# Substitutions in a minibinder against a Dyadobacter thioredoxin-like protein

Target, a thioredoxin-like fold domain-containing protein from Dyadobacter: MISMVLVFLTNIFTPFSHELAAQSIPVVTRNVVAEKTKFIVFSGSDWCKSCIRFRKKVLSDPAFETFAKENLDVVVADFPQRIKLPKEVVEQNEALAEKYNPKGVFPNLVLISPNGSHSEIIEYSNQTPQEFVNELKNYLQRLNE

Starting binder, 66 residues: DDDFFPRFERDGDNVIVYVYDRRRRLRFRIPRVNRRNGRMQLRYHLNRQGFSEEQIEQAAQAWRRW

The two are predicted to dock like this:
């Protein structure tokens, strides 16, 4: 079923299914799970001081973790200088960065709408975890409008 | 910018990045960029030096082909 998700990029996005009437079973179309907003963190885990601070202060905080579990598809795209990552991971992270971080900003925090048509950059400026989550909520409202 | 000529030299597991102007004077040098995943580090360093997004992309593509 899933293998055809394939076309990356794309615009492909989009199919959707509704489970609104749990009593009636859609017969013809395969259900498409609603995709969450993507949150990509471009990080340098062993050299970028503000990236390390963001991870320790925000990503690991329960306020963020709880919000993210319900609302975000979180991807950390790491670019270490000394830690060795598997080749496939490196290639995936580079592909993301070519599209969403061409200027090479670190950290760069990118929200991407579920259909991929819109993206926003969030600046980390030492907000508390709750302040950061509140900013995310505002962005999500605009992305989903 | 006409004054942007990046060159690359392998040094073991690292790459040395040189940026020359059109008079072949060295304007900027990055001594250690990790060869395996260093294209983003290249972008990072060039961005911090004030190179334009177009220059950064040109260098990244040159690295990819190198």
């Amino acid at each position: 079923m899933i293998s055809m998700v394939l076309v990356f990029l794309t615009n492909i996005f989009t199919p959707f299914s509704h489970e609104l009437a749990a009593q009636s079973i859609p017969v013809v179309t395969r259900n498409v799970v609603a995709e969450k907003t993507k949150f990509i963190v471009f990080s340098g885990s062993d050299w970028c001081k503000s990236c390390i601070r963001f991870r320790k202060k925000v990503l690991s905080d329960p306020a963020f973790e709880t919000f993210a579990k319900e609302n975000l598809d979180v991807v950390v795209a790491d670019f270490p200088q000394r830690i060795k990552l598997p080749k496939e991971v490196v290639e995936q992270n580079e592909a993301l960065a070519e599209k969403y971080n061409p200027k090479g900003v670190f950290p760069n925090l990118v929200l991407i709408s579920p259909n991929g048509s819109h993206s926003e950059i969030i600046e980390y400026s030492n907000q508390t975890p709750q302040e950061f989550v509140n900013e995310l909520k505002n962005y999500l409202q605009r992305l989903n409008e | 910018d006409d004054d942007f000529f990046p060159r690359f030299e392998r040094d073991g597991d690292n790459v040395i990045v040189y940026v020359y102007d059109r008079r072949r004077r060295l304007r900027f040098r990055i001594p250690r960029v990790n060869r395996r995943n260093g294209r983003m580090q290249l972008r990072y360093h060039l961005n911090r030096q004030g190179f334009s997004e177009e220059q950064i992309e040109q260098a990244a593509q040159a690295w990819r082909r190198w």

The site on the target comprises W47, a loop from F79 to K84, a helical stretch carrying E94, A97 and E98, and a loop from N101 to F106. The binder faces it with a loop and two helices. All structures and binding changes here are computational predictions, unconfirmed by measurement. Substitutions are always in the binder, and the residues they touch belong to the target.

## The binder's loop and helices

Trial 1 is R36M+Q41M+R43Q. Binder R36 sits near the like charge of target K84, Q41 hydrogen-bonds to the P80 backbone and rests on Q81, and R43 lies against P102, bonding to its backbone. Predicted affinity decreases sharply relative to the running best, here the starting design. No reliable pose emerges. Losing the backbone bonds may outweigh any relief from charge repulsion.

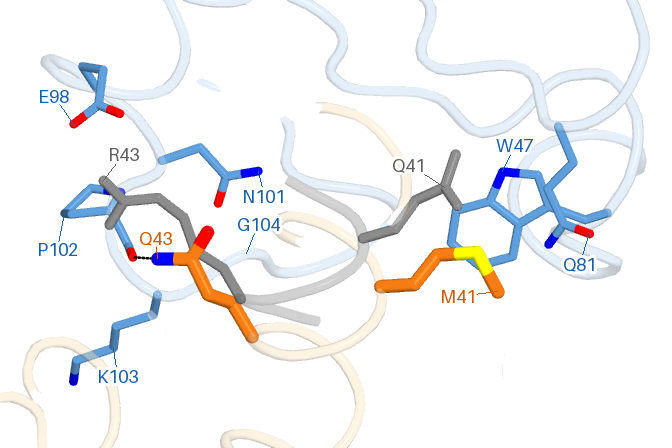
Q41M and R43Q near target Q81 and P102, with old side chains gray, new ones orange and target residues blue. The close-ups each come from a single predicted structure, whose polar contacts are dashed; only those that persist from model to model count as bonds in the text.

Trial 2 is N37M+E53L. In the binder's loop, N37 bonds to the P80 backbone and touches V90, while E53 in helix 2 lies against K103. Predicted affinity is up, and both substitutions carry forward. M37 settles against target W47, F79, Q81 and F106, and L53 covers P102 as well as K103. Flexible, nonpolar methionine plausibly suits the aromatic patch, though the credit cannot be divided. Binder R36 takes over from N34 in bonding to the Q81 backbone, and binder N47 now meets K103.

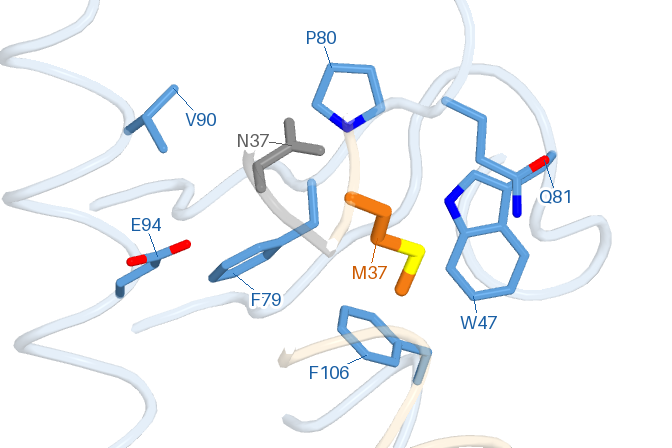
N37M among target W47, F79, Q81 and F106.

## Helix 1 and the aromatic patch

Trial 3 is M37Q+Q41E+Y44R. Binder M37 occupies the aromatic patch, Q41 now only grazes Q81, and Y44 rests on target W47 and F106. The combination is a major predicted setback for binding, with no dependable placement on the target. Polar and charged groups are probably poor cover for these rings.

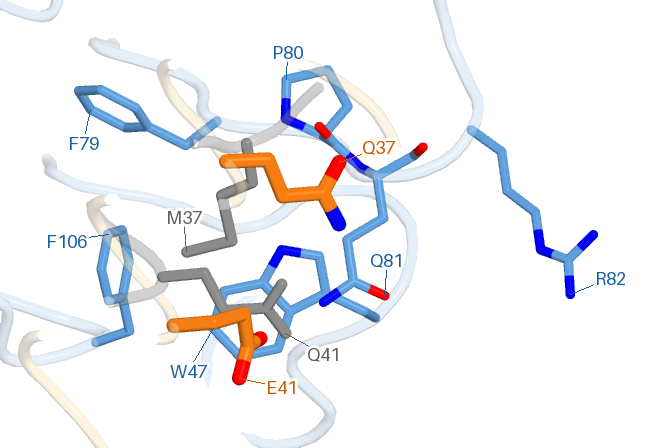
M37Q and Q41E near target W47, F79 and Q81, overlaid on the earlier design's pose.

Trial 4 is R43Q+Y44F, changing the binder's backbone bond to P102 and its ring against target W47 and F106. The computed outcome against the running best is a large loss, and the pose is uncertain. Phenylalanine keeps the ring, so suspicion falls on the shorter, uncharged Q43, although the missing tyrosine hydroxyl could also matter.

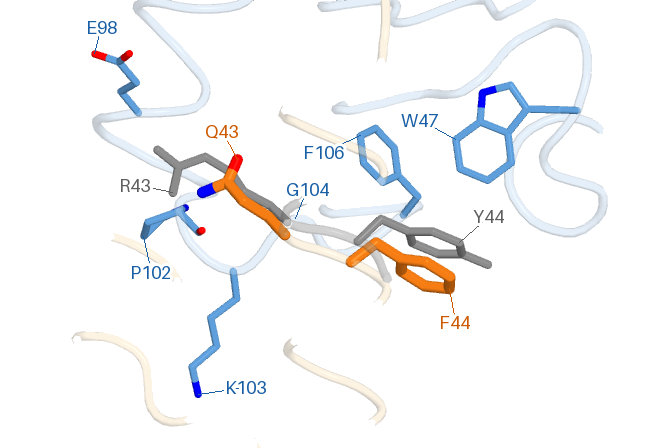
Y44F and R43Q near target W47, P102 and F106, overlaid on the earlier design's pose.

Trial 5 is M40W+R43Q+Y44T. Binder M40 nestles against F79, A97 and F106, R43 holds P102, and Y44 covers target W47 and F106. The variant is expected to fall far short of the running best in binding, and it finds no convincing pose. Tryptophan may crowd the space at 40, while threonine offers little surface at 44.

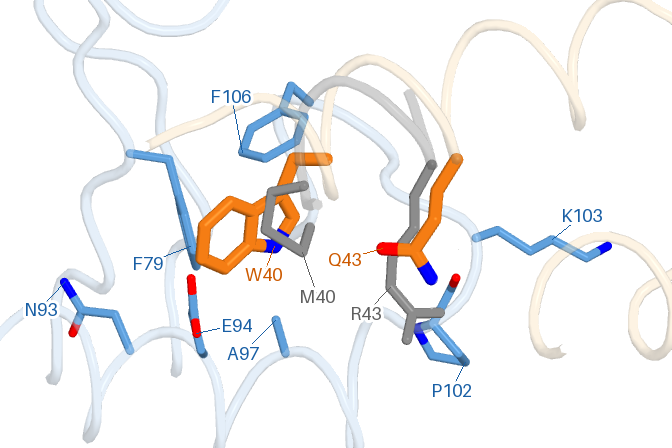
M40W and R43Q near target F79, A97 and P102, overlaid on the earlier design's pose.

## The target's K103 loop and acidic helix

Trial 6 is L53H+I56M, both in helix 2. Binder L53 lies on P102 and K103, which I56 only brushes. Modelled affinity decreases steeply, and the complex is poorly defined. Histidine may fit the proline ring and lysine stem less well than leucine, or M56 may disturb the binder's own packing.

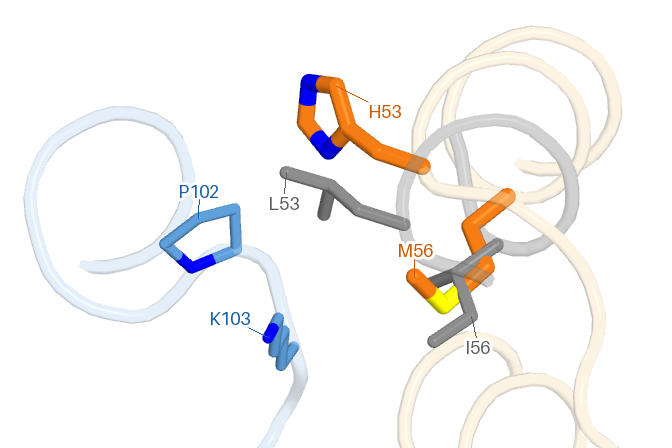
L53H and I56M beside target P102 and K103.

Trial 7 is R39H+N47R. In helix 1, binder R39 forms a salt bridge with E94, and binder N47 touches K103. Predicted affinity is far down, with no trustworthy pose. Histidine is shorter than arginine and mostly neutral, and the new arginine would put a positive charge beside target K103. Either could contribute.

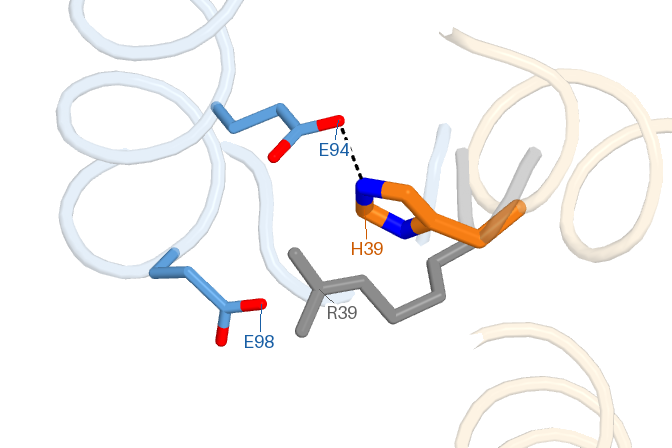
R39H beside target E94 and E98.

## From the Q81 loop across the site

Trial 8 is R36Q+R39H+Y44W. Binder R36 rests on Q81 and bonds to its backbone, R39 pairs with E94, and Y44 covers target W47 and F106. The set is a predicted improvement for binding and becomes the running best.

Q36 hydrogen-bonds to K84 and the backbones of P80 and I83, and binder N34 regains its bond to Q81. The broader ring of W44 reaches G104 as well as target W47 and F106. These additions seem to offset H39, which scarcely reaches E94 or E98, and the loss of R43's packing on P102. Since H39 is tolerated here, N47R becomes the likelier problem in trial 7.

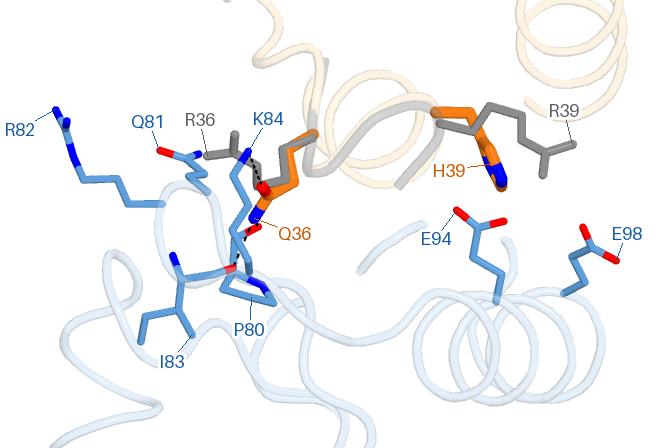
R36Q and R39H near target P80, I83, K84, E94 and E98.

Trial 9 is N34L+M37Q+H39D+R64I. Binder N34 bonds to the Q81 backbone, M37 covers the aromatic patch, H39 skims the glutamates, and R64 forms a salt bridge with E98. The modelled outcome is a heavy loss, without a credible pose. Aspartate would face an acidic surface just as R64's positive charge disappears, one plausible cause among several.

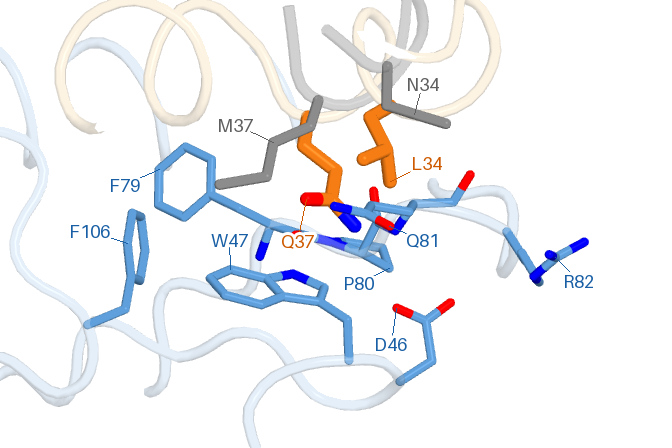
M37Q and N34L near target W47, F79 and Q81, overlaid on the earlier design's pose.

Trial 10 is D2P+Q36R+H39R+H45R. Binder Q36 bonds to P80, I83 and K84, H39 hardly meets the glutamates, and D2 and H45 have no stable target contact. The variant is expected to surpass the running best in binding, and all four substitutions carry forward.

The restored R39 now bridges both E94 and E98. R36 lies along Q81, R82 and K84, bonding to the R82 backbone, and R43 packs against P102 again. Charge pairing on the acidic helix is a likely contributor. P2 and R45 still make no lasting contact, so the interface does not explain any effect of theirs.

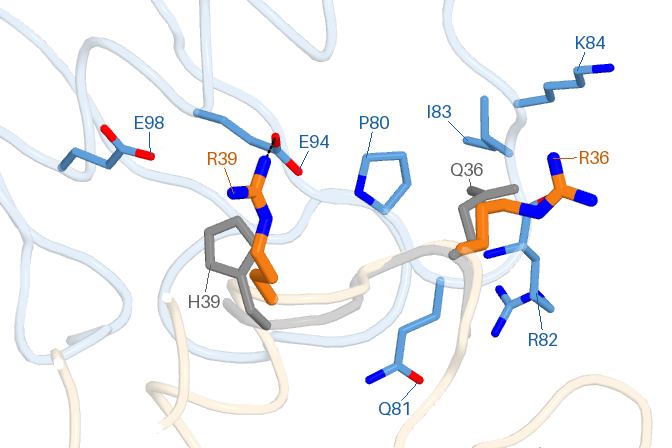
Q36R and H39R near target Q81, R82, K84, E94 and E98.

Trial 11 is R36T+M40F+R43D+W44S. These binder positions hold, in order, the Q81 loop, the F79–A97–F106 surface, P102, and the W47–G104–F106 surface. Predicted affinity decreases greatly, and no pose can be trusted. Three long or bulky side chains become short ones, probably stripping away much of the interface.

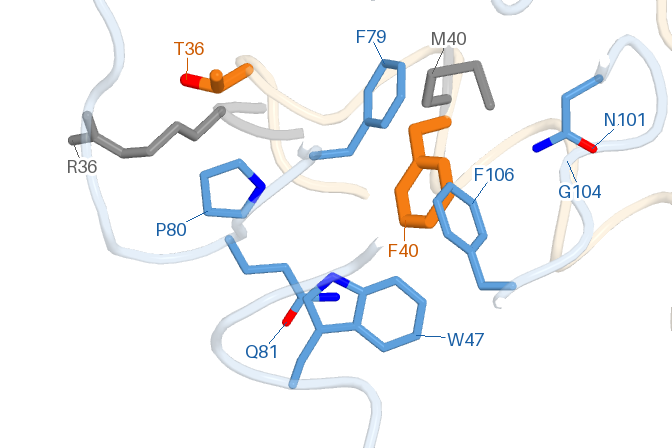
M40F and R36T near target F79, Q81 and F106, overlaid on the earlier design's pose.

## The glutamates and the flanking loops

Trial 12 is R39F+E57Q. Binder R39 pairs with E94 and E98, while E57 lightly touches E98 and P102. Computed affinity is far down. F39 rests on E94 but cannot form salt bridges, and Q57 only grazes P102. The lost charge pairing is the likeliest reason, though Q57 may contribute.

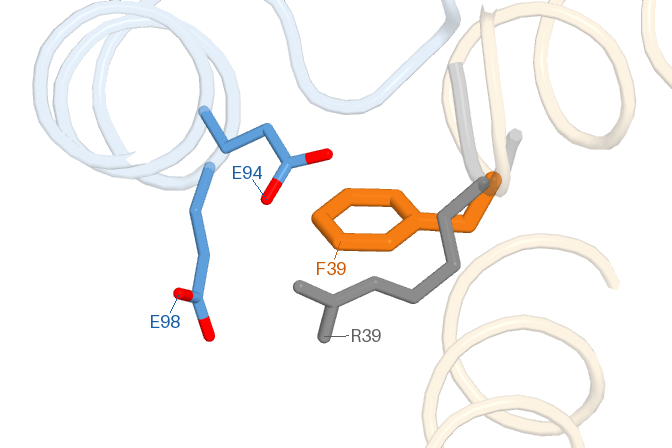
R39F beside target E94 and E98.

Trial 13 is N34D+M37Q+M40Q+N47R. Binder N34 bonds to Q81, both methionines lie on F79 and F106, and binder N47 touches K103. Together the substitutions are a severe predicted setback for binding, leaving the pose unresolved. Two polar amides would replace the nonpolar center of the interface, which is probably costly.

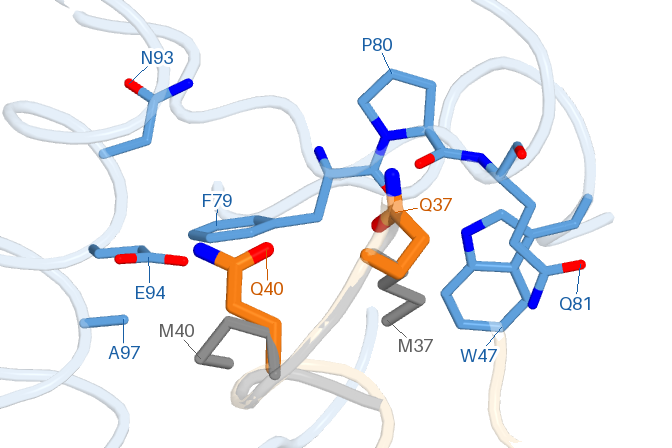
M40Q and M37Q near target W47, F79 and A97, overlaid on the earlier design's pose.

Trial 14 is N34M+R36K+R43E+N47D. Binder N34 and R36 bond to the backbones of Q81 and R82, R43 bonds to that of P102, and binder N47 meets K103. The predicted result is a large loss, with no settled pose. Methionine and glutamate side chains cannot donate hydrogen bonds, so anchors on both target loops may be gone.

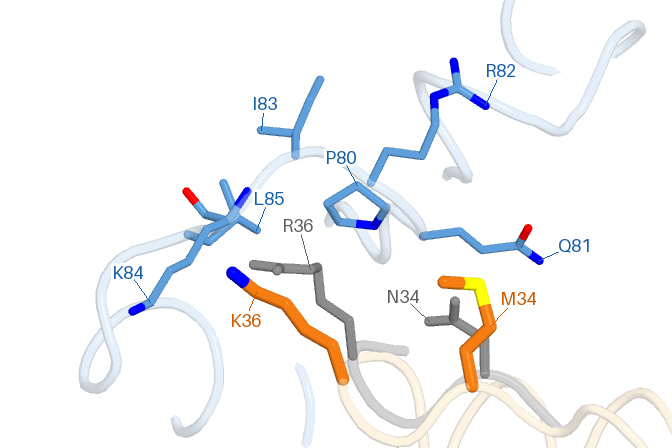
R36K and N34M near target Q81, R82 and K84, overlaid on the earlier design's pose.

Trial 15 is W44R+E57Q. Binder W44 covers target W47, G104 and F106, and E57 sits at the margin by E98 and P102. The variant is expected to bind far more weakly than the running best, and its placement is unclear. As in trial 3, arginine seems a poor stand-in for a ring at 44, but E57Q also appears in trial 12 and cannot be cleared.

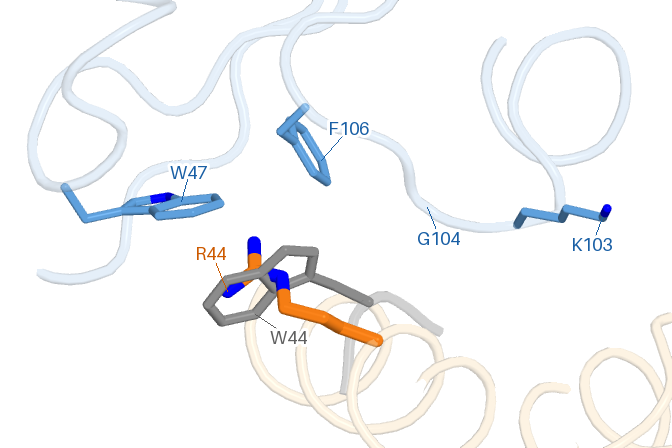
W44R near target W47, G104 and F106, overlaid on the earlier design's pose.

## Helix 2 and its neighbors

Trial 16 is M40F+L53E+R64E. Binder M40 sits against F79, A97 and F106, L53 covers P102 and K103, and R64 pairs with E98. Modelled affinity decreases sharply, with no reliable pose. The starting design docks with E53, so likelier causes are the rigid ring at 40 and repulsion between E64 and target E98.

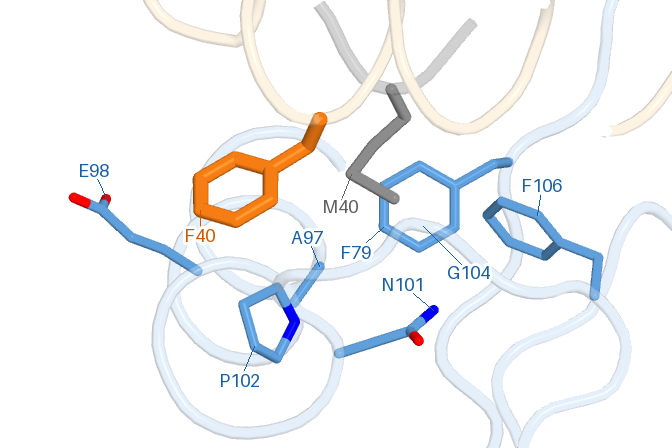
M40F among target F79, A97 and F106.

Trial 17 is R39K+L53M+R64H. Binder R39 and R64 hold the target's glutamates, and L53 rests on P102 and K103. Predicted affinity is far down, and the model cannot place the binder with confidence. Lysine keeps the charge but lacks arginine's broad bonding group, and histidine loses reach and most of the charge, so the hold on E98 may weaken from both sides.

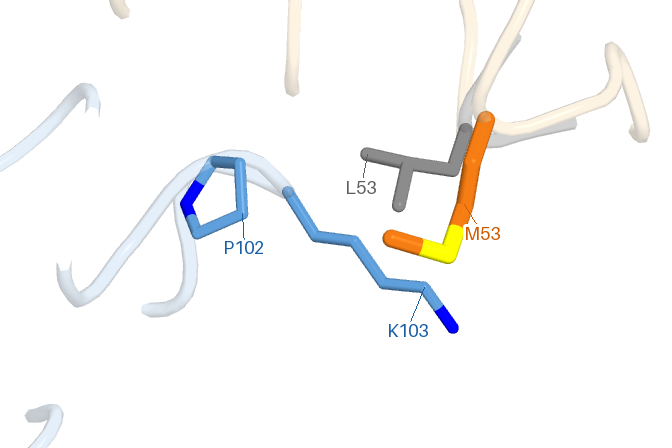
L53M beside target P102 and K103, overlaid on the earlier design's pose.

## What the target wants

The overall best design comes from trial 10 and differs from the start by D2P+N37M+Y44W+H45R+E53L. It is predicted to bind far better than the start, through a confidently modelled interface.

Final binder: DPDFFPRFERDGDNVIVYVYDRRRRLRFRIPRVNRRMGRMQLRWRLNRQGFSLEQIEQAAQAWRRW

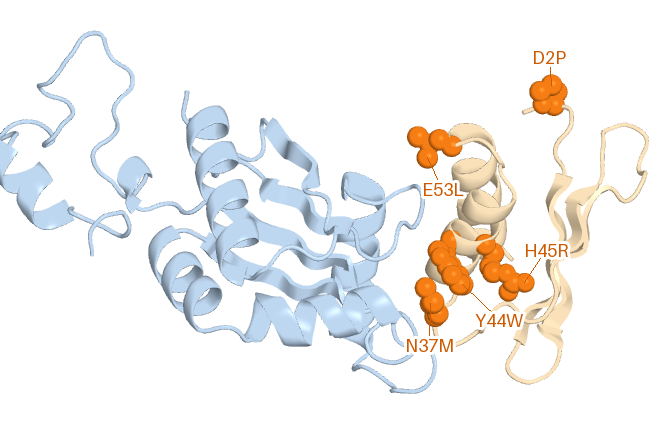
The final complex, with the target pale blue, the binder pale orange and side chains that differ from the start as orange spheres.

Every trial changes several residues, so preferences at single positions are inferences. The predictions favor a nonpolar center, with methionines at binder positions 37 and 40 and tryptophan at 44 covering target W47, F79, A97 and F106. Leucine at 53 extends that cover to P102 and K103, with binder N47 alongside.

Around this center, they favor arginines at 39 and 64 facing target E94 and E98, and hydrogen-bond donors for the backbone of the target's loops: N34 for Q81, R36 for R82 and R43 for P102. Glutamine at 36 and histidine at 39 are tolerated in one combination.

The predictions argue against glutamine at 37 or 40, bulky rings at 40, nonaromatic residues at 44, acids facing the glutamates, and charged residues at binder position 47. Every variant that replaces R43 also fares far worse, so the predictions favor keeping it.